# Designing a nanobody against a family 13 glycoside hydrolase

The target is a bacterial family 13 glycoside hydrolase, possibly just one domain of it: MATKAKSTKKTTKKTVKKKTVPSTEFSLHAPNVNEVYLAGNFNNWQPDAKDYRLRKFKDGTWKKVLKLKPGRYEYQFIVDGQWWCDPKNDNRVTNEYCTQNCVIEVK

The starting nanobody, numbered sequentially rather than by an antibody scheme: QVQLQESGGGLVQSGGSLRLSCAASRNDFSFILMGWYRQAPGNQRELVASIMSNGYTFYVDSVKGRFTISRDIAENTVYLQMNSLNPEDTAVYYCKGFLFEGGRLKSYWGKGTQVTVSS

Folding the sequences together gives this model.
């Protein structure tokens, strides 16, 4: 009868991979709007193209997931061509025009 | 069709000032966001400053305290006041505007204006 193959090295090399940056979800419940974009200091307030357009789900919630390094970020939504603070986020700062940006702390 | 036209570029000595203007071809709409970008030879085009329709402004770190973006809503025009210029500010400066149009956010670029800062 065949002899068993020997020795399984149990030394698993732990590969450090950069792709484990935590995901941060931005969401807005707005069932009656047509388009939602995201802008903030993470994109230099430039809501270009598909990277910063939210996807609408069946329940009327708009979502976008970004991979952000740990840090402090300020943002707003653009809802059908108008700037909105995130209504779910009470962590806000007044900008130099006496309006507010929402703050998220990514850990 | 929306067109953007920059003006006010030129040659200036280090420490000097320039004021750029960017006018839209029509004023029967408002951009939700306008911005200034610049491109030095051999580099990618980069954001310099932007202004939202609600008046909020953003500046990249290299120009904070030296540059001021502003706009004239009635003339559909955006400005960039550039003070304390140095040779690293040499670039073609481009205006960009975002407009909500046909249910989608679209962007428009100007043709650019050359800024040259001599030492």
């Amino acid at each position: 009868m065949a002899t068993k193959a020997k020795s399984t090295k149990k030394t698993t090399k732990k590969t450090v991979k950069k792709k484990t940056v935590p995901s941060t979800e931005f969401s807005l419940h707005a069932p009656n709007v047509n388009e939602v974009y995201l802008a903030g200091n993470f994109n230099n307030w430039q809501p270009d193209a598909k990277d910063y357009r939210l996807r609408k789900f069946k329940d009327g919630t708009w979502k976008k997931v970004l991979k952000l390094k740990p840090g402090r970020y300020e943002y707003q939504f653009i809802v059908d061509g108008q700037w909105w603070c995130d209504p779910k986020n009470d962590n806000r700062v007044t900008n130099e025009y006496c309006t507010q940006n929402c703050v998220i702390e990514v850990k | 069709q929306v067109q953007l036209q920059e003006s006010g570029g030129g040659l200036v000595q280090s420490g000097g000032s320039l004021r750029l203007s960017c006018a839209a071809s029509r004023n029967d709409f408002s951009f939700i966001l306008m911005g200034w970008y610049r491109q030095a030879p051999g580099n990618q085009r980069e954001l310099v400053a932007s202004i939202m329709s609600n008046g909020y402004t953003f500046y990249v770190d290299s120009v904070k305290g030296r540059f001021t973006i502003s706009r004239d809503i009635a003339e559909n025009t955006v400005y960039l006041q550039m003070n304390s210029l140095n040779p690293e500010d040499t670039a073609v400066y481009y205006c960009k505007g975002f407009l909500f149009e046909g249910g989608r956010l679209k962007s428009y670029w100007g043709k650019g204006t050359q800024v040259t800062v001599s030492s």

All structures and binding effects here come from computation, not experiment.

## CDR1, CDR2 and the target's tryptophans

Round 1 makes two binder substitutions, Leu33→Ile and Thr57→Ala. Leu33 rests against target Gln46 and Trp83, while Thr57 hydrogen-bonds to target Glu96 and touches Tyr97. The prediction flags this pair as probably looser than the parent, meaning the best design so far. No reliable pose emerges. Alanine lacks threonine's hydroxyl and isoleucine branches closer to the backbone than leucine, so either could be responsible.

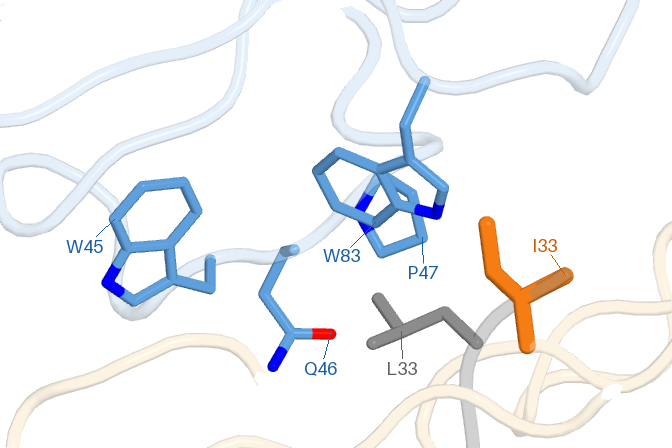
Leu33→Ile near target Gln46 and Trp83, with the old side chain gray, the new one orange and target residues blue. Here and below, any dashes link polar atoms that lie close in one sampled model; the text goes by what most predictions agree on, which may be fewer bonds.

Round 2 tries Leu33→Tyr, at the same site by target Gln46 and Trp83, with Tyr56→Met, replacing a ring that lies against target Trp45 and Asn95. Carrying both, the binder is predicted to bind more strongly, and it becomes the parent.

Tyr33 now meets target Pro47, and Met56 touches target Trp45, Tyr97 and Asn101. Binder Asn54 gains contact with target Trp83, although Ile32 loses its packing there. An aromatic ring often sits well on proline, and flexible methionine may adapt to its aromatic neighbors, but neither substitution can be credited alone.

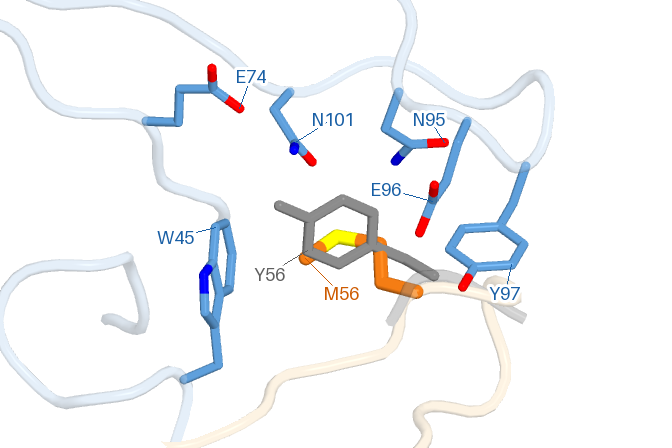
Tyr56→Met among target Trp45, Asn95, Tyr97 and Asn101.

Round 3 pairs Ile32→Leu with Ser50→Asn. Ile32 touches target Gly81 and makes a backbone hydrogen bond to Trp83, while Ser50 has no consistent target partner. Introducing the pair lowers predicted affinity and leaves the pose uncertain. The larger asparagine might crowd the base of CDR2, but there are no contacts to confirm this.

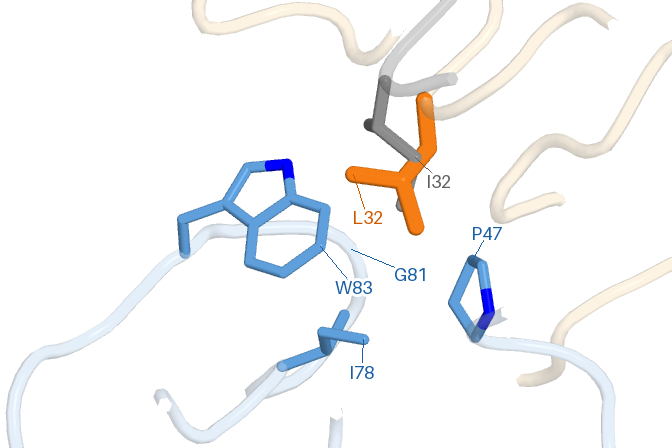
Ile32→Leu beside target Pro47, Ile78, Gly81 and Trp83.

Round 4 brings Phe58→Leu and Gly103→Gln. Phe58 covers target Asn44 and Trp45, and Gly103, in CDR3, grazes target Asn34 and Glu35. For this variant, we'd expect weaker binding than the parent's. Leu58 only brushes Asn44 and no longer reaches Trp45, while Gln103 stays as peripheral as glycine was. Lost aromatic packing is the likeliest explanation.

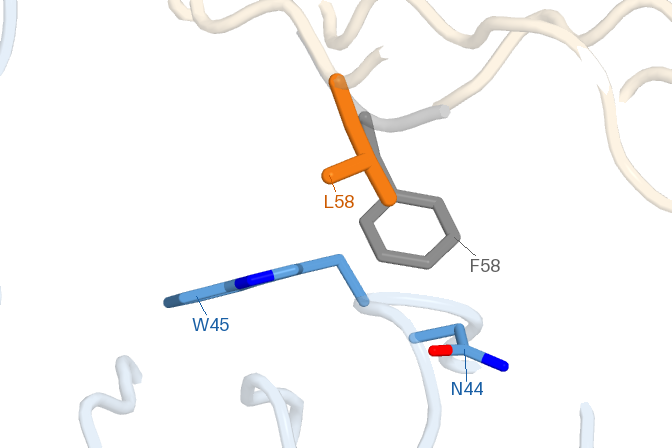
Phe58→Leu next to target Asn44 and Trp45.

## CDR3 at target Pro47, and the CDR2 turn

Round 5 changes CDR3 with Phe98→Met and Leu105→Lys. Both old side chains lean on target Pro47. Phe98 also touches target Asp48, and Leu105's backbone hydrogen-bonds to target Glu35. The modelling suggests the pair may make the binder far less potent than the parent. No dependable pose results, but trading two hydrophobic shapes for flexible chains, one charged, plausibly loosens the cover over Pro47.

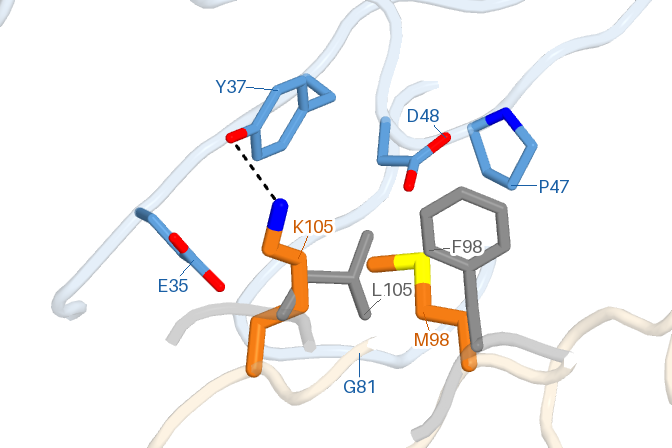
Phe98→Met and Leu105→Lys near target Glu35, Tyr37, Pro47 and Asp48.

Round 6 combines Ser53→Leu and Met56→Thr in CDR2. Ser53 hydrogen-bonds to target Trp83, and Met56 nestles among target Trp45, Tyr97 and Asn101. This variant is computed to be probably far looser than the parent, with no settled placement. Leucine has no side-chain hydrogen bond to offer, and threonine may be too short to fill methionine's space.

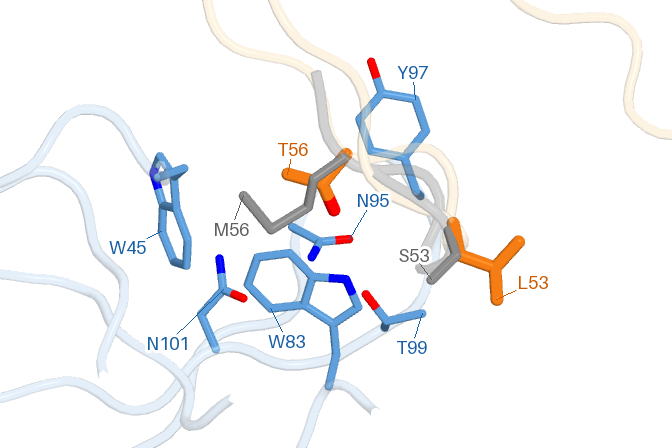
Ser53→Leu and Met56→Thr laid onto the parent's pose, near target Trp45, Trp83 and Tyr97.

Round 7 repeats Ser53→Leu, now with Met56→Tyr, putting the same contacts at stake. With these substitutions, the binder forms a far weaker predicted interaction than the parent and again cannot be placed reliably. The shared Leu53 is a suspect, but both rounds also remove Met56.

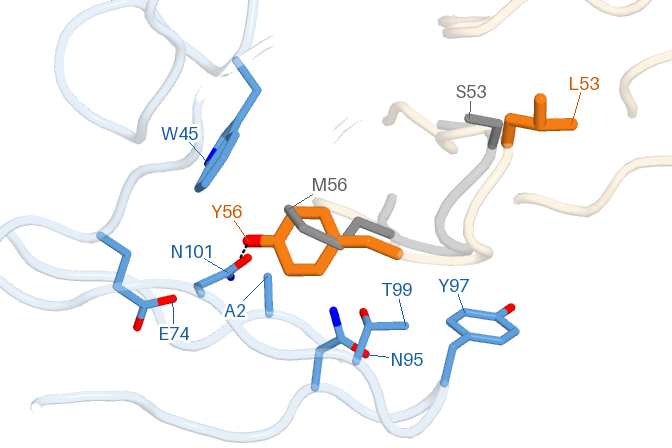
Ser53→Leu and Met56→Tyr with target Trp45, Asn95, Tyr97 and Asn101.

Round 8 makes Tyr33→Leu and Leu105→Asn, replacing two residues that both touch target Pro47. Introducing them sharply reduces computed affinity. The pose is unresolved, so we can only infer that removing a ring on one side and adding a polar amide on the other leaves the proline poorly covered.

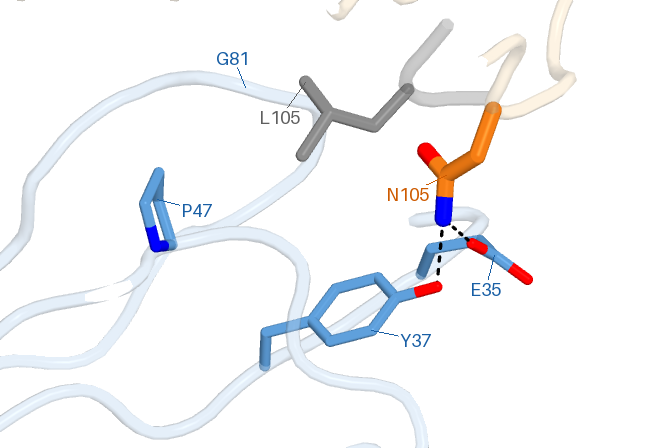
Leu105→Asn beside target Glu35, Tyr37 and Pro47.

Round 9 tests Ile32→Pro with Met56→Tyr. Ile32 supplies a backbone hydrogen bond to target Trp83, and Met56 sits against target Trp45 and Tyr97. Here we'd expect binding far weaker than the parent's, and no convincing pose appears. Proline lacks a backbone NH and restricts loop shape, which could disrupt that bond, though losing methionine may matter too.

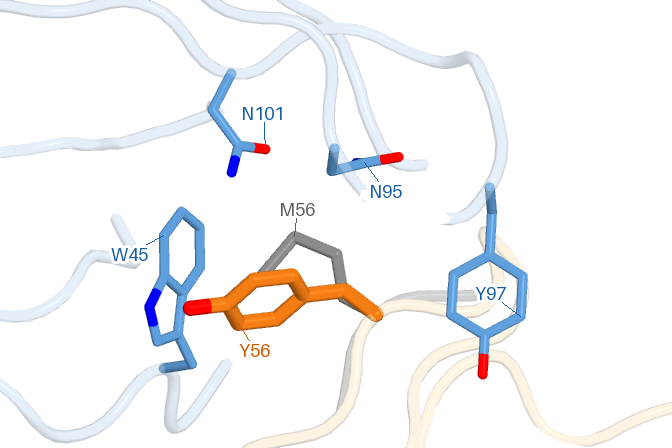
Met56→Tyr among target Trp45, Asn95, Tyr97 and Asn101.

## The target's acidic residues and their neighbors

Round 10 joins Phe100→Leu to Leu105→Lys. Phe100 lies over target Asp80 and Gly81, while Leu105 contacts target Pro47 and Glu35. By prediction, these may leave the binder less potent than the parent.

Leu100 shifts to target Glu35 and Tyr37, and Lys105 merely skims that tyrosine, forming no salt bridge with Glu35. Binder Tyr33 gains a hydrogen bond to target Asp48, apparently too little compensation. A nearby acid does not guarantee that a lysine will find a partner.

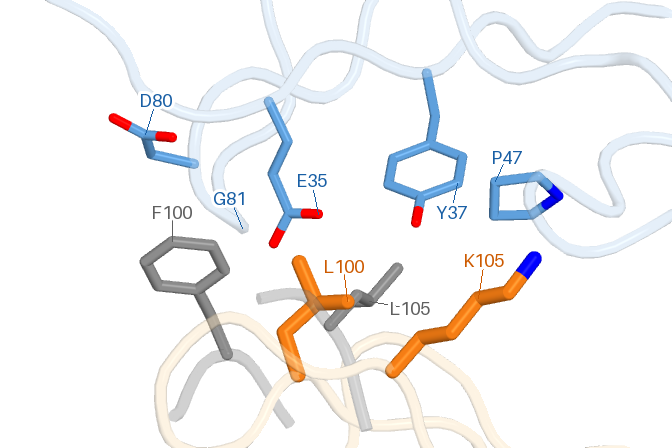
Phe100→Leu and Leu105→Lys near target Glu35, Tyr37, Asp80 and Gly81.

Round 11 tries Ile32→Val, shortening the side chain at target Gly81, with Met56→Tyr at target Trp45 and Tyr97. The prediction marks the pair as probably much looser than the parent, without a trustworthy pose. Since valine is a conservative change, suspicion falls on replacing Met56, although that is not isolated.

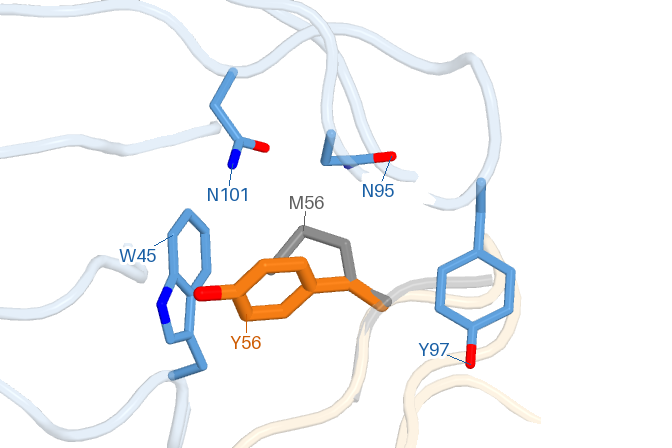
Met56→Tyr facing target Trp45, Tyr97 and Asn101.

Round 12 makes Lys96→His and Gly103→Thr. Binder Lys96 forms a salt bridge with target Asp48, and Gly103 hovers by target Asn34 and Glu35. Carrying this pair, the binder is modelled as interacting far more weakly than the parent, and its position is unclear. Histidine is shorter and mostly neutral, so it may forfeit the charge attraction, while threonine could strain a turn that glycine tolerates.

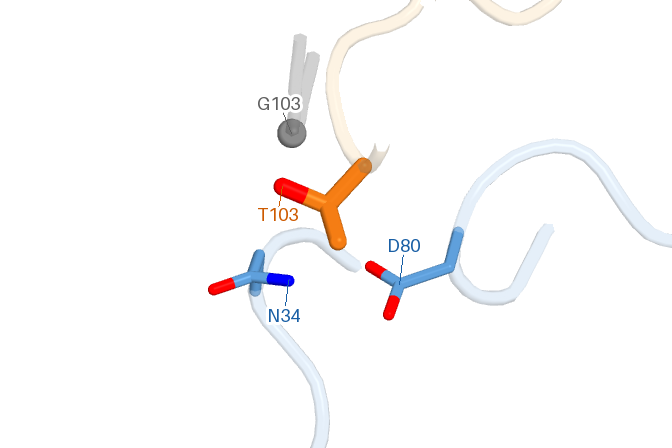
Gly103→Thr laid onto the parent's pose, near target Asn34 and Asp80.

Round 13 uses Phe58→Arg and Phe100→Trp. The first ring contacts target Asn44 and Trp45, the second target Asp80 and Gly81. Introducing both leaves predicted affinity about unchanged, and the parent stays.

Arg58 retains Trp45, and Trp100 keeps its predecessor's partners while adding target Glu35 and Tyr37. Elsewhere, the binder's Lys96 salt bridge disappears, as does Tyr33's contact with target Pro47. The gains and losses seem to cancel.

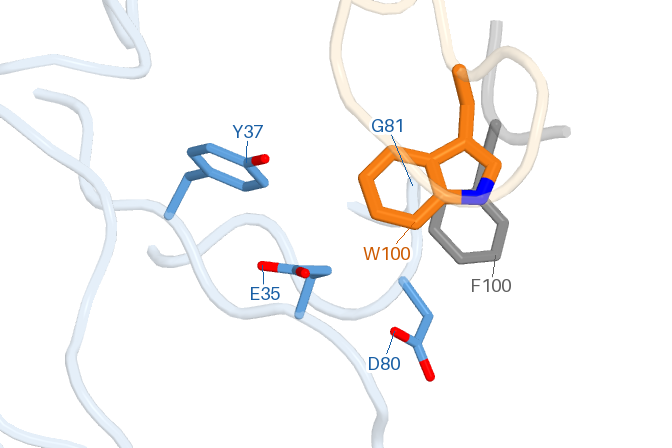
Phe100→Trp beside target Glu35, Tyr37, Asp80 and Gly81.

## Around target Tyr97, Tyr37 and Pro47

Round 14 pairs Ile32→Ala with Met56→Phe. Ile32 contacts target Gly81 and Trp83, and Met56 contacts target Trp45, Tyr97 and Asn101. For this variant, we'd expect much weaker binding than the parent's. With no clear pose, the reasons are tentative: alanine may leave a gap, and a rigid ring may fit less well than methionine even without tyrosine's hydroxyl.

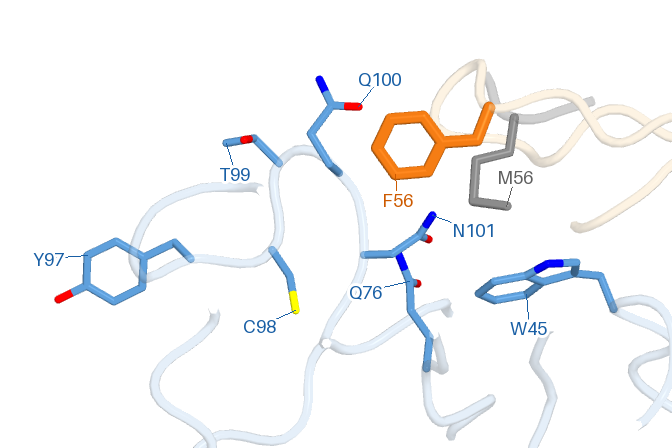
Met56→Phe among target Trp45, Gln76, Tyr97 and Asn101.

Round 15 brings Thr57→Tyr and Leu105→Thr. Thr57 touches and hydrogen-bonds to target Tyr97, while Leu105 rests on target Pro47 with its backbone bonded to Glu35. The computation suggests these may render the binder more potent, and both pass into the new parent.

Tyr57 lies against Tyr97 and bonds to it through the backbone. Thr105 gives up Pro47 but keeps the backbone bond, adds hydrogen bonds to target Glu35 and Tyr37, and packs against that tyrosine. Binder Ile32 regains packing with target Ile78 and Trp83, and binder Tyr33 bonds to target Asp48. A compact hydroxyl-bearing residue plausibly suits this polar edge, though the new aromatic pairing may contribute as much.

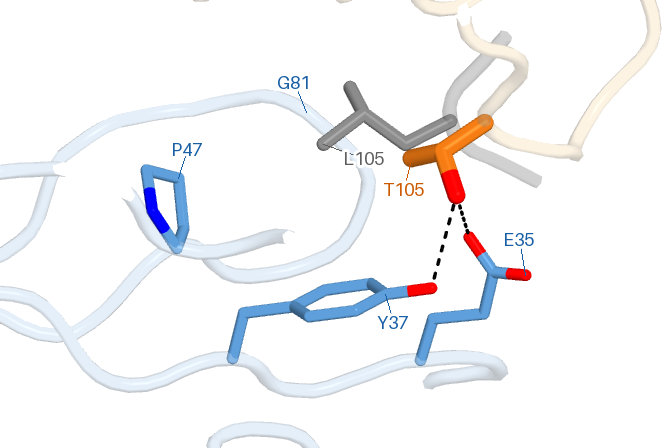
Leu105→Thr next to target Glu35, Tyr37 and Pro47.

Round 16 combines Ile32→Leu and Phe98→Ile. In this parent, Ile32 touches target Ile78, Gly81 and Trp83, and Phe98 touches target Tyr37, Pro47 and Asp48. The pair is flagged as probably tighter in the prediction, making this variant the parent.

Leu32 exchanges Ile78 for Pro47 and keeps its other contacts, while Ile98 retains Pro47 and Asp48. The hydrogen bonds from Tyr33 to target Asp48 and from Thr105 to target Tyr37 are lost, so a better fit around the proline may outweigh them. Leu32 also appeared in round 3, which suggests that loss came from Asn50 or from the different surroundings.

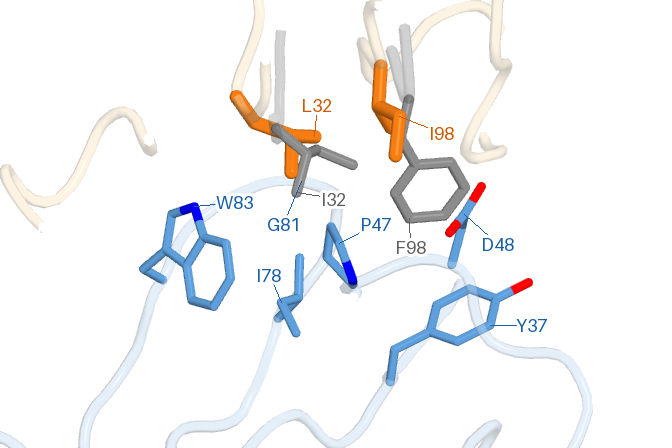
Ile32→Leu and Phe98→Ile around target Pro47, Asp48, Gly81 and Trp83.

Round 17 makes Tyr33→Leu and Ile98→Ser. Both old residues press on target Pro47, and Ile98 also meets Asp48. Carrying these substitutions, the binder is predicted to interact far more weakly than the parent, with no well-defined pose. As in round 8, two of the proline's partners change together, probably leaving too little nonpolar surface against it.

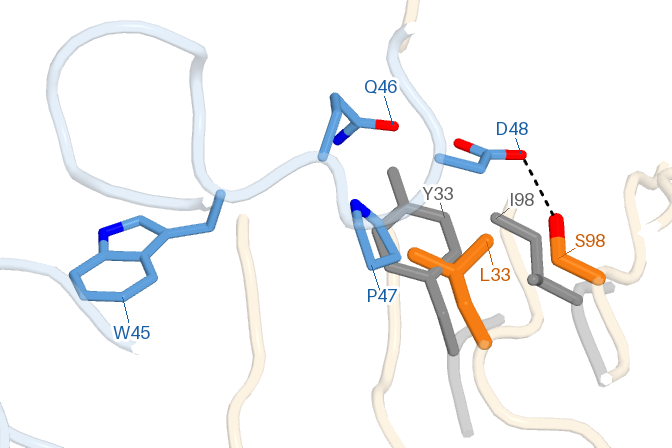
Tyr33→Leu and Ile98→Ser near target Trp45, Gln46, Pro47 and Asp48.

## The whole interface

The best design comes from round 16 and is predicted to bind far better than the start, with a confidently modelled interface. It carries Ile32→Leu, Leu33→Tyr, Tyr56→Met, Thr57→Tyr, Phe98→Ile and Leu105→Thr.

Its sequence is: QVQLQESGGGLVQSGGSLRLSCAASRNDFSFLYMGWYRQAPGNQRELVASIMSNGMYFYVDSVKGRFTISRDIAENTVYLQMNSLNPEDTAVYYCKGILFEGGRTKSYWGKGTQVTVSS

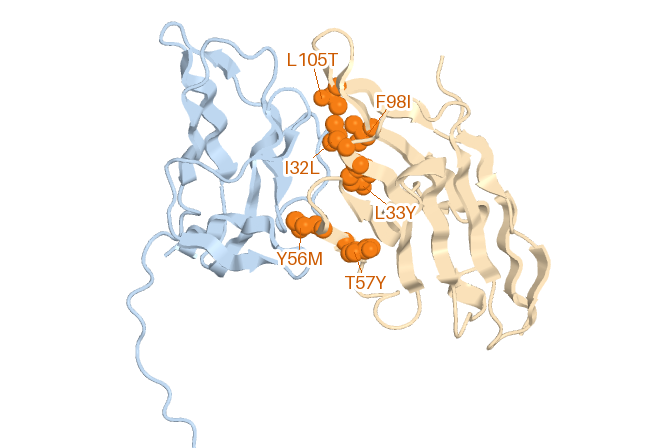
The final complex, with the target pale blue, the binder pale orange and side chains that differ from the start as orange spheres.

Because substitutions always came in pairs, preferences at single positions remain inferences. The predictions favor a nonpolar cover over target Pro47, supplied by binder Leu32, Tyr33 and Ile98. At target Trp45, they favor flexible Met56 and a large side chain at 58, alongside the unchanged Met52. Binder Tyr57 gives target Tyr97 an aromatic partner, and a large ring at binder position 100 covers target Asp80 and Gly81.

Around that packing, the favored design places specific polar contacts: Thr105 with target Glu35, Lys96 with target Asp48, framework Tyr37 with target Gln46, Asn54 with target Gln76, and both Ser53 and the Leu32 backbone with target Trp83.

The predictions disfavor combinations that strip the cover from Pro47, replace Met56 with threonine or a ring, or shrink Phe58 or Phe100 to leucine. Leucine at 53, histidine at 96, proline or shorter side chains at 32, and lysine or asparagine at 105 also appear only in variants with weaker computed binding. On these predictions, the target wants close hydrophobic packing on its proline and tryptophans, edged with polar groups that can reach their partners.